# Designing an antibody Fv against Cas2

The starting design is an antibody Fv with no reliably predicted position on its target, the CRISPR-associated endoribonuclease Cas2 from Chlorobaculum tepidum. All structures and outcomes here are computed, and none is measured.

Target sequence: MLVLVTYDVNTETPAGRRRLRRIAKTCQNYGQRVQFSVFECNVDPAQWVKLRSKLLNEMDPKLDSLRFYFLGSNWQGRVEHEGAKEPRDLEGTLIL

Starting design: VH: QVQLQQSGPRLVRPSQTLSLTCAISGDSVNSNLISWSWIRQSPSRGLEWLGRTIYFDKWSNDYAVSVKSRITVNPDTSRNQFTLQLNSVTPEDTALYYCARSNEGWRGPEFGYWGQGTLVTVSS VL: QSALTQPASVSGSPGQSITISCTGTSSDIGNNFLLTWYQQHPDKAPKVLLYYVSKRASGVSSRFSGSKSGNTASLTISGLQAEDQADYHCSSQDSSGKPVFGGGTKLTVL

Here is the predicted structure of the unmutated complex.
């Protein structure tokens, strides 16, 4: 399934900037960056539970926000890109 | 009001397979991002999570390392239930077994609903 | 062995406040907000009291409160009542998203 992970991390402190790097690295292990704070993660449901647990462990809920959008298995017809920095197709790019 | 009703044998001989069933009412076993788990409880080890099955457009399973080689958790959409199979049991598998439900999509409580429990004894 | 450490027993008198601790690592407790407390009466399944450290489950009395400091989470029961006599369990998730439980605490109301 495709899960769109978006985040807004408070980076006013060095600790906040470290959380941002850790969140981004965690998302990179499961998917592809498509915008500055947006990843498309192609995971099965068990991998999703692992990803969620790691992200919730890395965020500060007083300062940061995470949003998760569950696009399912038939997602390709529901995602379009226009303009520069075209993201790679996760299904075609990473594992095929 | 989700309810979980357990069934299965209470006595299993060593080396055999322990099989338990958890019937679901008030929800569907294939509800998206709902996980269905087996948890056991013994005086020496307390509560121990064994494994889960999860559905979102397809099924996936996740198992505790300690039992991964012996466990299978199977959903059954036609009967709206899920089962535990634990192979090659020993007396150390004697425990009170629970089924439980978690919502993995929305931020709700882990194991918000539990079955009534089934005490399984493994002995000759 | 339990991944999270709880005292084996705690006791208190009616009307008092008591606290049950749950200690783990920074990944299990300190930085983890997926912390849940369960109450278990004899011969009953566990029931959720608190989740996300301090959020009360539906129908749970405000006498139950939760907090954490460092790698230790705490369940506090104020105005202790006879029906609070039960086993109490904490749980979290490890770094791979697998549930882990404390060893449990037996609360005796004197």
């Amino acid at each position: 399934m495709l899960v769109l992970v978006t985040y807004d991390v408070n980076t006013e402190t060095p600790a906040g900037r470290r959380r941002l790097r850790r969140i981004a690295k965690t998302c990179q292990n499961y998917g592809q960056r498509v915008q500055f704070s947006v990843f498309e993660c192609n995971v099965d449901p068990a991998q999703w539970v692992k990803l969620r647990s790691k992200l919730l462990n890395e965020m500060d809920p007083k300062l940061d926000s995470l949003r998760f959008y569950f696009l399912g298995s038939n997602w390709q017809g529901r995602v379009e890109h226009e303009g520069a920095k075209e993201p790679r197709d996760l299904e075609g790019t990473l594992i095929l | 009001q989700v309810q979980l009703q357990q069934s299965g044998p209470r006595l299993v001989r060593p080396s055999q397979t322990l099989s338990l069933t958890c019937a679901i009412s008030g929800d569907s076993v294939n509800s998206n991002l709902i996980s269905w788990s087996w948890i056991r409880q013994s005086p020496s080890r307390g509560l121990e999570w064994l494994g889960r099955t999860i559905y979102f457009d397809k099924w996936s399973n996740d198992y505790a390392v300690s039992v991964k080689s012996r466990i299978t958790v199977n959903p059954d959409t036609s009967r709206n239930q899920f089962t535990l199979q634990l192979n090659s049991v020993t007396p150390e598998d004697t425990a009170l077994y629970y089924c439980a439900r978690s919502n993995e999509g929305w931020r709700g409580p882990e194991f918000g609903y539990w079955g009534q429990g089934t005490l399984v004894t493994v002995s000759s | 062995q339990s991944a999270l450490t709880q005292p084996a027993s705690v006791s208190g008198s009616p009307g008092q406040s008591i606290t049950i601790s749950c200690t783990g690592t920074s990944s299990d407790i300190g930085n983890n907000f997926l912390l849940t407390w369960y109450q278990q009466h004899p011969d009953k399944a566990p029931k959720v009291l608190l989740y996300y450290v301090s959020k009360r489950a539906s129908g749970v009395s405000s006498r139950f409160s939760g907090s954490k400091s460092g790698n230790t989470a705490s369940l506090t029961i104020s105005g202790l009542q006879a029906e609070d006599q039960a086993d109490y369990h904490c749980s979290s998730q490890d770094s791979s998203g697998k549930p882990v439980f404390g060893g449990g605490t037996k609360l005796t109301v004197l």

Residues are numbered sequentially along each chain, not by an antibody scheme. Each mutant is made from, and compared with, the current lead, which is the best design so far.

1. Would you expect heavy-chain Asp57 to Ser, with heavy-chain Arg107 to Trp, to loosen the hold on Cas2? Yes, the predicted hold loosens. CDR-H2 loses a negative charge, and CDR-H3 trades a positive one for a bulky ring. Neither design has a dependable pose, so contacts cannot apportion the blame.

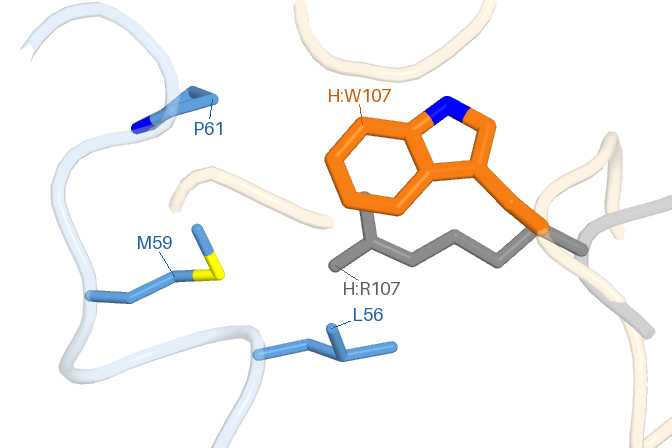
Heavy-chain Arg107 to Trp with target Leu56, Met59 and Pro61, showing the old side chain in gray, the new in orange and target residues in blue. These views use one predicted model apiece and draw its polar contacts as dashes; some don't hold up in repeat predictions, and the text doesn't count them.

2. If the current lead acquires heavy-chain Arg52 to Ile and Glu104 to Asp, which way does binding move? Downward, by prediction. A charged CDR-H2 side chain becomes hydrophobic and a CDR-H3 acid shortens by one carbon. The pose stays uncertain, and either mutation could be responsible.

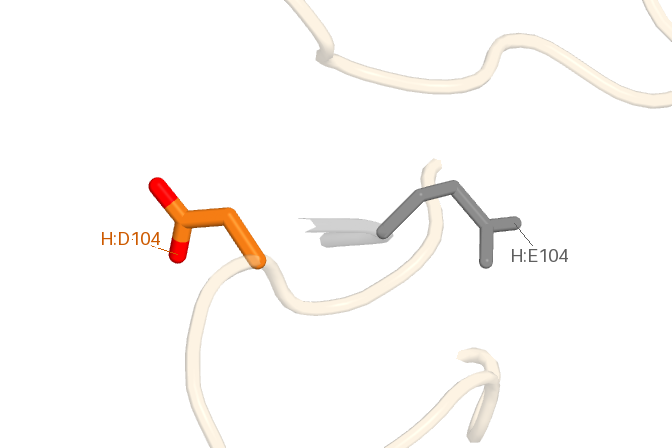
Heavy-chain Glu104 to Asp, with the old binder laid onto the new pose and no target residue close enough to draw.

3. Does a mutant with heavy-chain Phe56 to Tyr and Asp57 to Gln outperform the current lead? No, it is predicted to underperform. In CDR-H2, the ring gains a hydroxyl and the adjacent acid becomes a longer, neutral amide. Their effects cannot be separated.

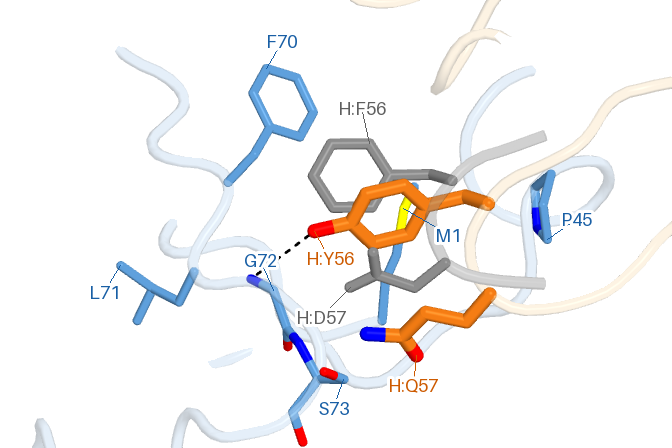
Heavy-chain Phe56 to Tyr and Asp57 to Gln, with target Met1, Pro45, Phe70, Leu71, Gly72 and Ser73.

4. Does heavy-chain Ser60 to Trp, with light-chain Asn31 to Leu, favour or disfavour binding? In the prediction it does neither, and the current lead stays. Extra hydrophobic bulk in CDR-H2 and CDR-L1 seems tolerated but does not settle the pose.

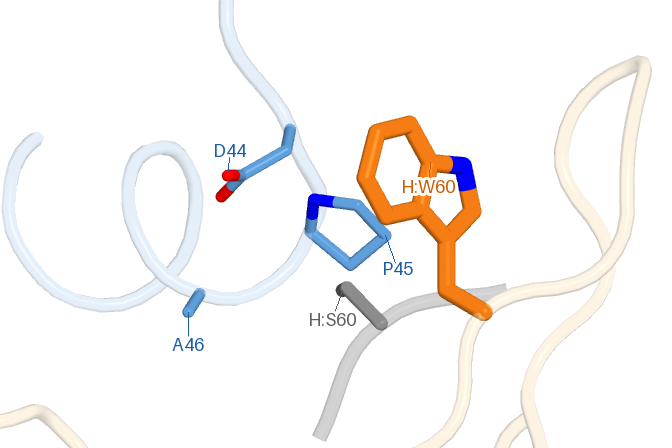
Heavy-chain Ser60 to Trp, with target Asp44, Pro45 and Ala46.

5. Should heavy-chain Asp57 to Leu, with light-chain Asn31 to His, weaken the grip? Yes, the modelled grip weakens. There are no trustworthy contacts to consult. Losing the CDR-H2 acid again accompanies a decline, although the new CDR-L1 histidine may contribute.

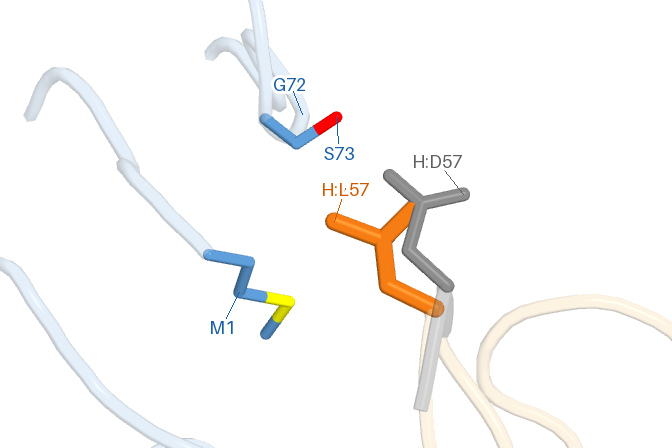
Heavy-chain Asp57 to Leu, with target Met1, Gly72 and Ser73.

6. Where does binding go with heavy-chain Ser60 to Ala alone? Probably nowhere: the prediction stays about flat, and the mutation is set aside. Alanine removes only a hydroxyl, which appears dispensable in this still unplaced binder.

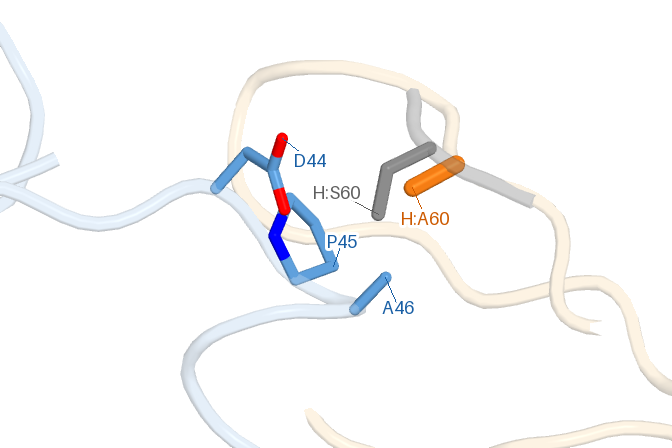
Heavy-chain Ser60 to Ala, with target Asp44, Pro45 and Ala46.

7. Is it fair to say that heavy-chain Asp57 to Asn improves on the current lead? No, it is computed to do worse. Asparagine keeps roughly the same shape but is neutral, and it swaps a hydrogen-bond acceptor for a donor. This isolated change suggests that the carboxylate itself is useful.

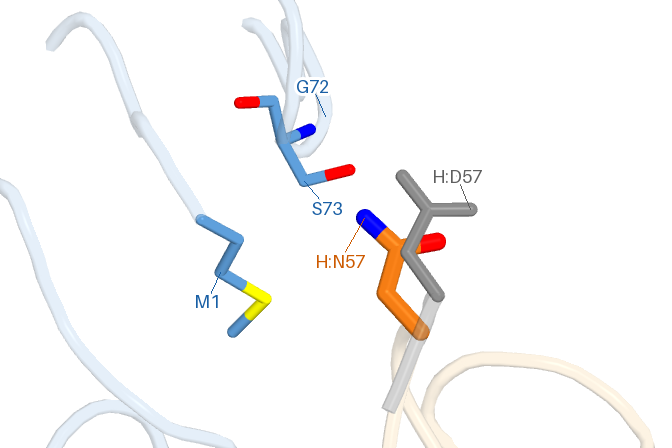
Heavy-chain Asp57 to Asn, with target Met1, Gly72 and Ser73.

8. Does heavy-chain Ser60 to Val help or hinder binding? Neither, as modelled, so serine stays. With valine, alanine and a paired tryptophan all making little difference, this CDR-H2 position seems indifferent to size in the starting design.

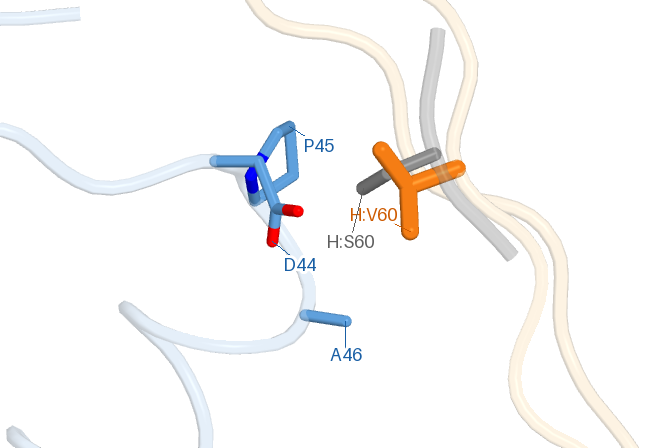
Heavy-chain Ser60 to Val, with target Asp44, Pro45 and Ala46.

9. Would heavy-chain Asp57 to Asn, with light-chain Phe33 to Arg, loosen the hold? Yes, the predicted hold is looser. The asparagine is unfavourable alone, and replacing a CDR-L1 ring with a positive side chain neither rescues it nor defines a pose.

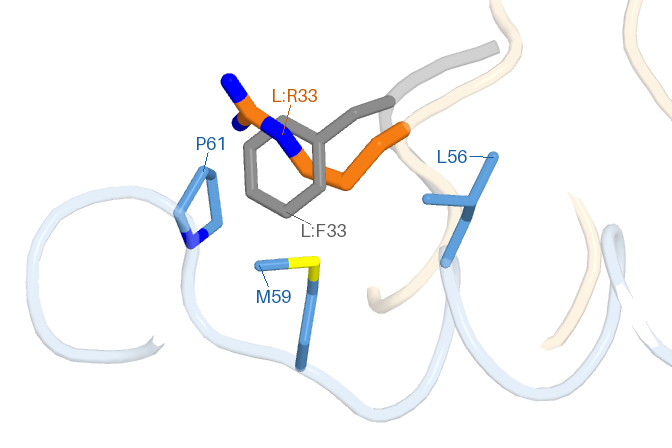
Light-chain Phe33 to Arg, with target Leu56, Met59 and Pro61.

10. Suppose the current lead takes only heavy-chain Asp57 to Ser: which way does binding move? Downward, the model predicts. A small hydroxyl-bearing side chain also fails to replace the acid, supporting the inference that the carboxylate matters.

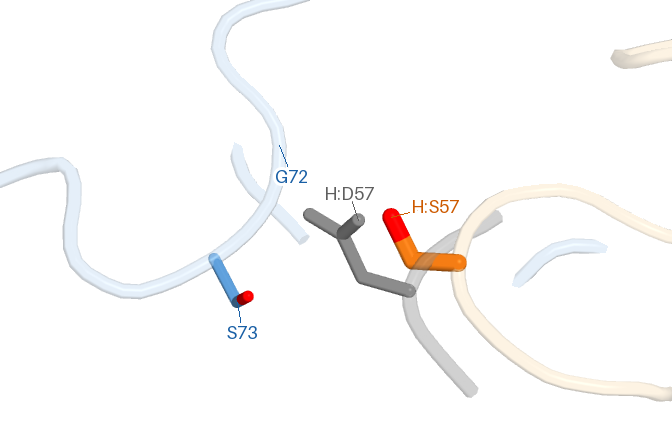
Heavy-chain Asp57 to Ser, with target Gly72 and Ser73.

11. Does the mutant combining heavy-chain Phe56 to Ser and Glu104 to Trp surpass the current lead? No, its predicted binding is worse. CDR-H2 loses an aromatic side chain while CDR-H3 gains one. Without a credible pose or separate mutants, the cause remains open.

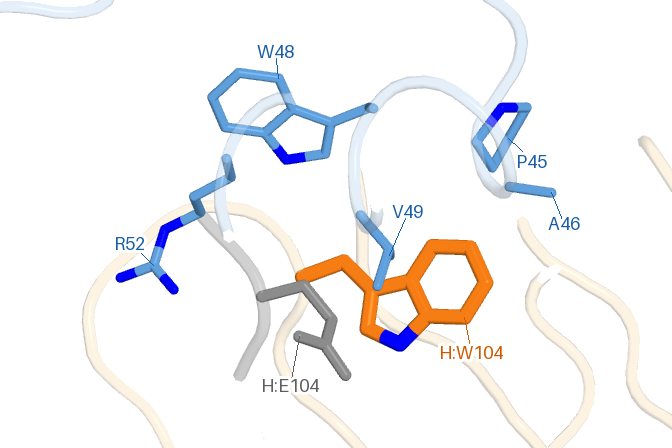
Heavy-chain Glu104 to Trp, with target Pro45, Ala46, Trp48, Val49 and Arg52.

12. Is heavy-chain Ile54 to Met favourable or unfavourable for binding? Unfavourable, by computation. This CDR-H2 site may prefer a compact, branched hydrophobe to a long, flexible one, though no reliable contacts confirm it.

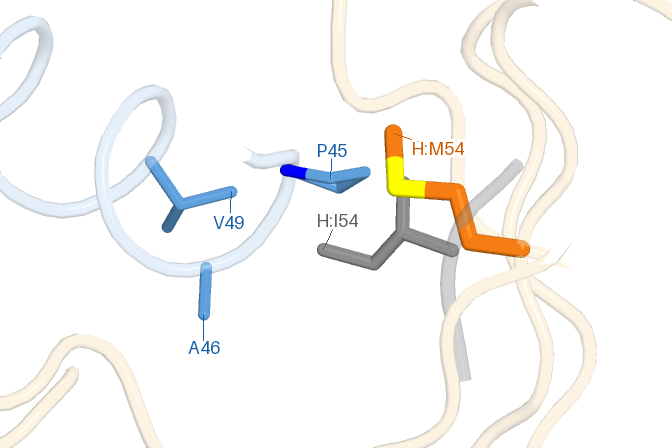
Heavy-chain Ile54 to Met, with target Pro45, Ala46 and Val49.

13. Would you expect heavy-chain Asp57 to Asn, with light-chain Gln93 to Leu, to weaken the hold? No, the predicted hold is about unchanged. The CDR-L3 leucine may offset the cost of losing the acid, but the uncertain pose cannot show how. The starting design remains the current lead.

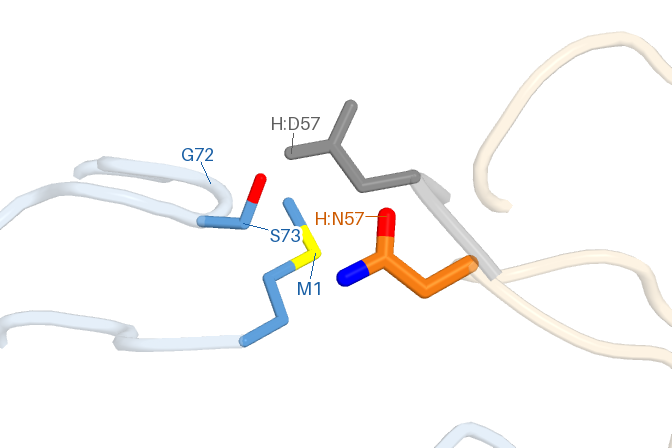
Heavy-chain Asp57 to Asn in this paired mutant, with target Met1, Gly72 and Ser73.

14. If heavy-chain Trp106 to Ser is introduced, where does binding go? Slightly upward in the prediction, making this the current lead. The binder now has a discernible pose, in which the CDR-H3 serine only grazes target Arg52. Since it adds so little contact, the benefit may come from removing an obstructive ring.

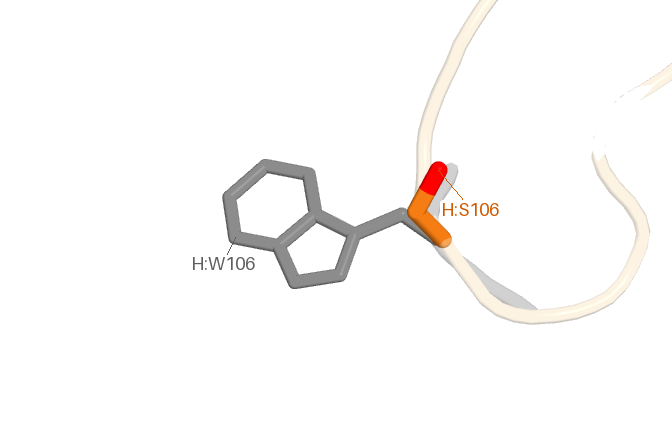
Heavy-chain Trp106 to Ser, with no target residue near enough to draw.

15. Can light-chain Ser96 to Asn be said to outperform the current lead? Yes, slightly, as modelled, and it is kept. The CDR-L3 serine brushes target Lys50, whereas the longer amide lightly reaches both Lys50 and Lys54. Elsewhere, light-chain Phe33 gains packing against target Leu56 and Met59, so a small shift in seating may contribute.

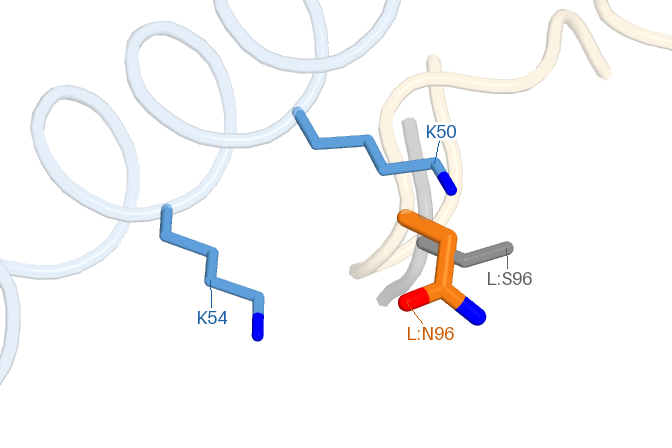
Light-chain Ser96 to Asn, with target Lys50 and Lys54.

16. Does heavy-chain Lys58 to Glu, with light-chain Lys55 to Arg, favour or disfavour binding? It favours predicted binding, and both mutations carry forward. In CDR-H2, the lysine scarcely reaches target Pro45, while the glutamate rests against target Asp44 and Pro45. Two acids would tend to repel, so closer fit is a likelier explanation than charge pairing. The CDR-L2 position has no persistent target contact before or after, which points toward the heavy-chain mutation without isolating it.

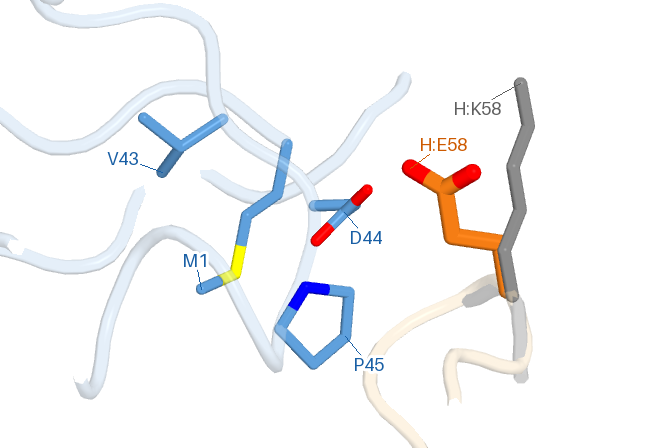
Heavy-chain Lys58 to Glu, with target Met1, Val43, Asp44 and Pro45.

17. Should heavy-chain Glu104 to Tyr loosen the grip? No, the predicted grip tightens slightly, and tyrosine joins the current lead. This CDR-H3 position keeps its backbone hydrogen bond to target Trp48 and its packing against Val49, and now also lies against target Arg52. An aromatic ring plausibly suits the broad surface of that arginine. Elsewhere, heavy-chain Leu33 meets target Trp48, heavy-chain Arg52 meets target Val49, and the backbone of light-chain Phe33 gains a hydrogen bond to target Asn57.

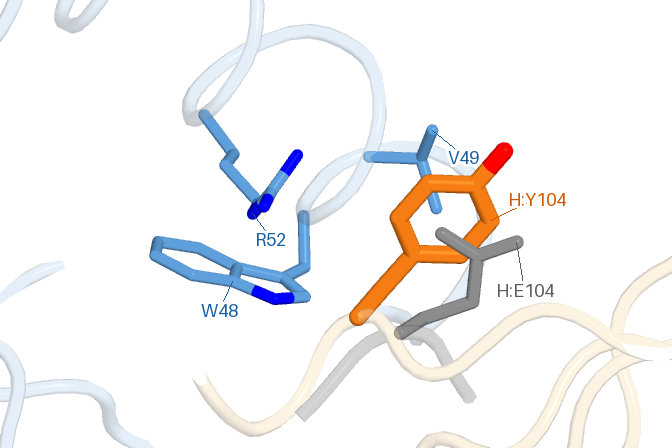
Heavy-chain Glu104 to Tyr, with target Trp48, Val49 and Arg52.

18. With light-chain Asn32 to Gln and Phe33 to Lys, which direction does binding take? Slightly upward, by prediction, and both CDR-L1 mutations are retained. The old asparagine leans on target Asn57, and the longer glutamine hydrogen-bonds to it. The lysine preserves its position's backbone bond to target Asn57, packs against that residue, and adds hydrogen bonds to the backbone of target Asn57 and Met59. These polar gains may narrowly outweigh the lost packing of the phenylalanine on target Pro61 and of heavy-chain Arg52 on target Val49.

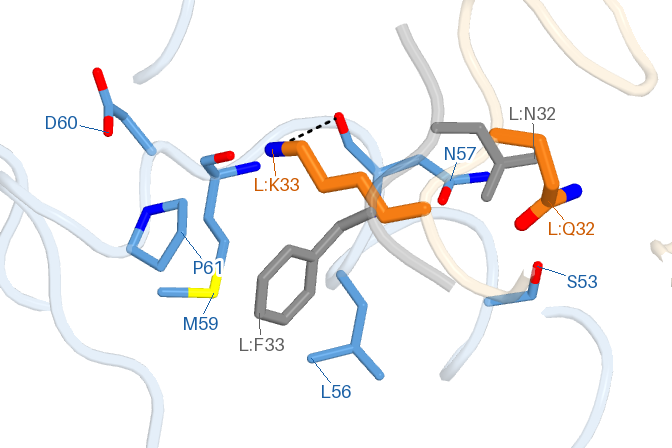
Light-chain Asn32 to Gln and Phe33 to Lys, with target Ser53, Leu56, Asn57, Met59, Asp60 and Pro61.

19. Does a mutant with heavy-chain Ser60 to Ala and light-chain Pro99 to Thr outperform the current lead? Yes, it is predicted to bind better, and both are kept. The serine contacts target Asp44 and hydrogen-bonds to the Ala46 backbone, while alanine nestles against the nonpolar Pro45 and Ala46. Light-chain position 99, in CDR-L3, makes no lasting target contact in either form. Light-chain Gln32 and Lys33 gain packing on target Asn57 and Pro61 respectively, and the light-chain Leu34 backbone bonds to target Asn57. Meanwhile, light-chain Tyr52, Gln93 and Asn96 lose their respective hydrogen bonds to target Arg52, Ser53 and Lys50. Alanine alone makes little difference in mutant 6, so the gain may depend on the intervening mutations or on a loop freed from proline.

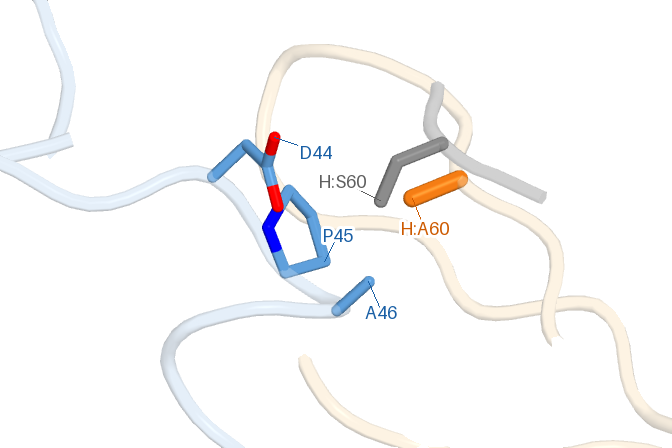
Heavy-chain Ser60 to Ala in this paired mutant, with target Asp44, Pro45 and Ala46.

Mutant 19 is the best design overall, with a confidently modelled interface and far better predicted binding than the start.

Final design: VH: QVQLQQSGPRLVRPSQTLSLTCAISGDSVNSNLISWSWIRQSPSRGLEWLGRTIYFDEWANDYAVSVKSRITVNPDTSRNQFTLQLNSVTPEDTALYYCARSNYGSRGPEFGYWGQGTLVTVSS VL: QSALTQPASVSGSPGQSITISCTGTSSDIGNQKLLTWYQQHPDKAPKVLLYYVSRRASGVSSRFSGSKSGNTASLTISGLQAEDQADYHCSSQDSNGKTVFGGGTKLTVL

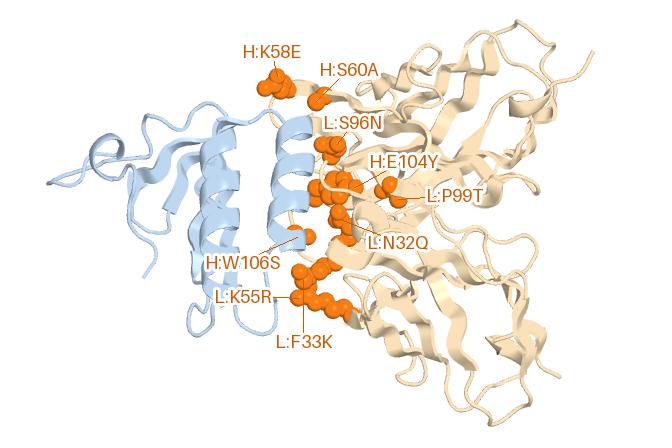
The whole final complex, with the target in pale blue, the binder in pale orange and side chains that differ from the start as orange spheres.

What does Cas2 want from a binder? The predictions favour nonpolar heavy-chain packing around one end of its helix and the nearby strands. Heavy-chain Leu33 and Phe56 together cover target Met1, Trp48, Phe70 and Gly72. Heavy-chain Ile54, Glu58 and the small Ala60 gather around target Pro45, while the aromatic heavy-chain Tyr104 lies against target Val49 and Arg52. Heavy-chain position 57 favours aspartate, which in the final model hydrogen-bonds to both the side chain and backbone of target Ser73.

Toward the helix's other end, the predictions favour long hydrogen-bond donors, with light-chain Gln32 and Lys33 engaging target Asn57 as a pair. Light-chain Leu34 and Tyr52 supply hydrophobic packing on target Leu56, and light-chain Asp94 and Ser95 meet target Ser53 and Lys54.

The predictions argue against replacing heavy-chain Asp57, putting methionine at heavy-chain position 54, or keeping a bulky tryptophan at heavy-chain position 106. They also favour retesting neutral mutations once a pose has settled.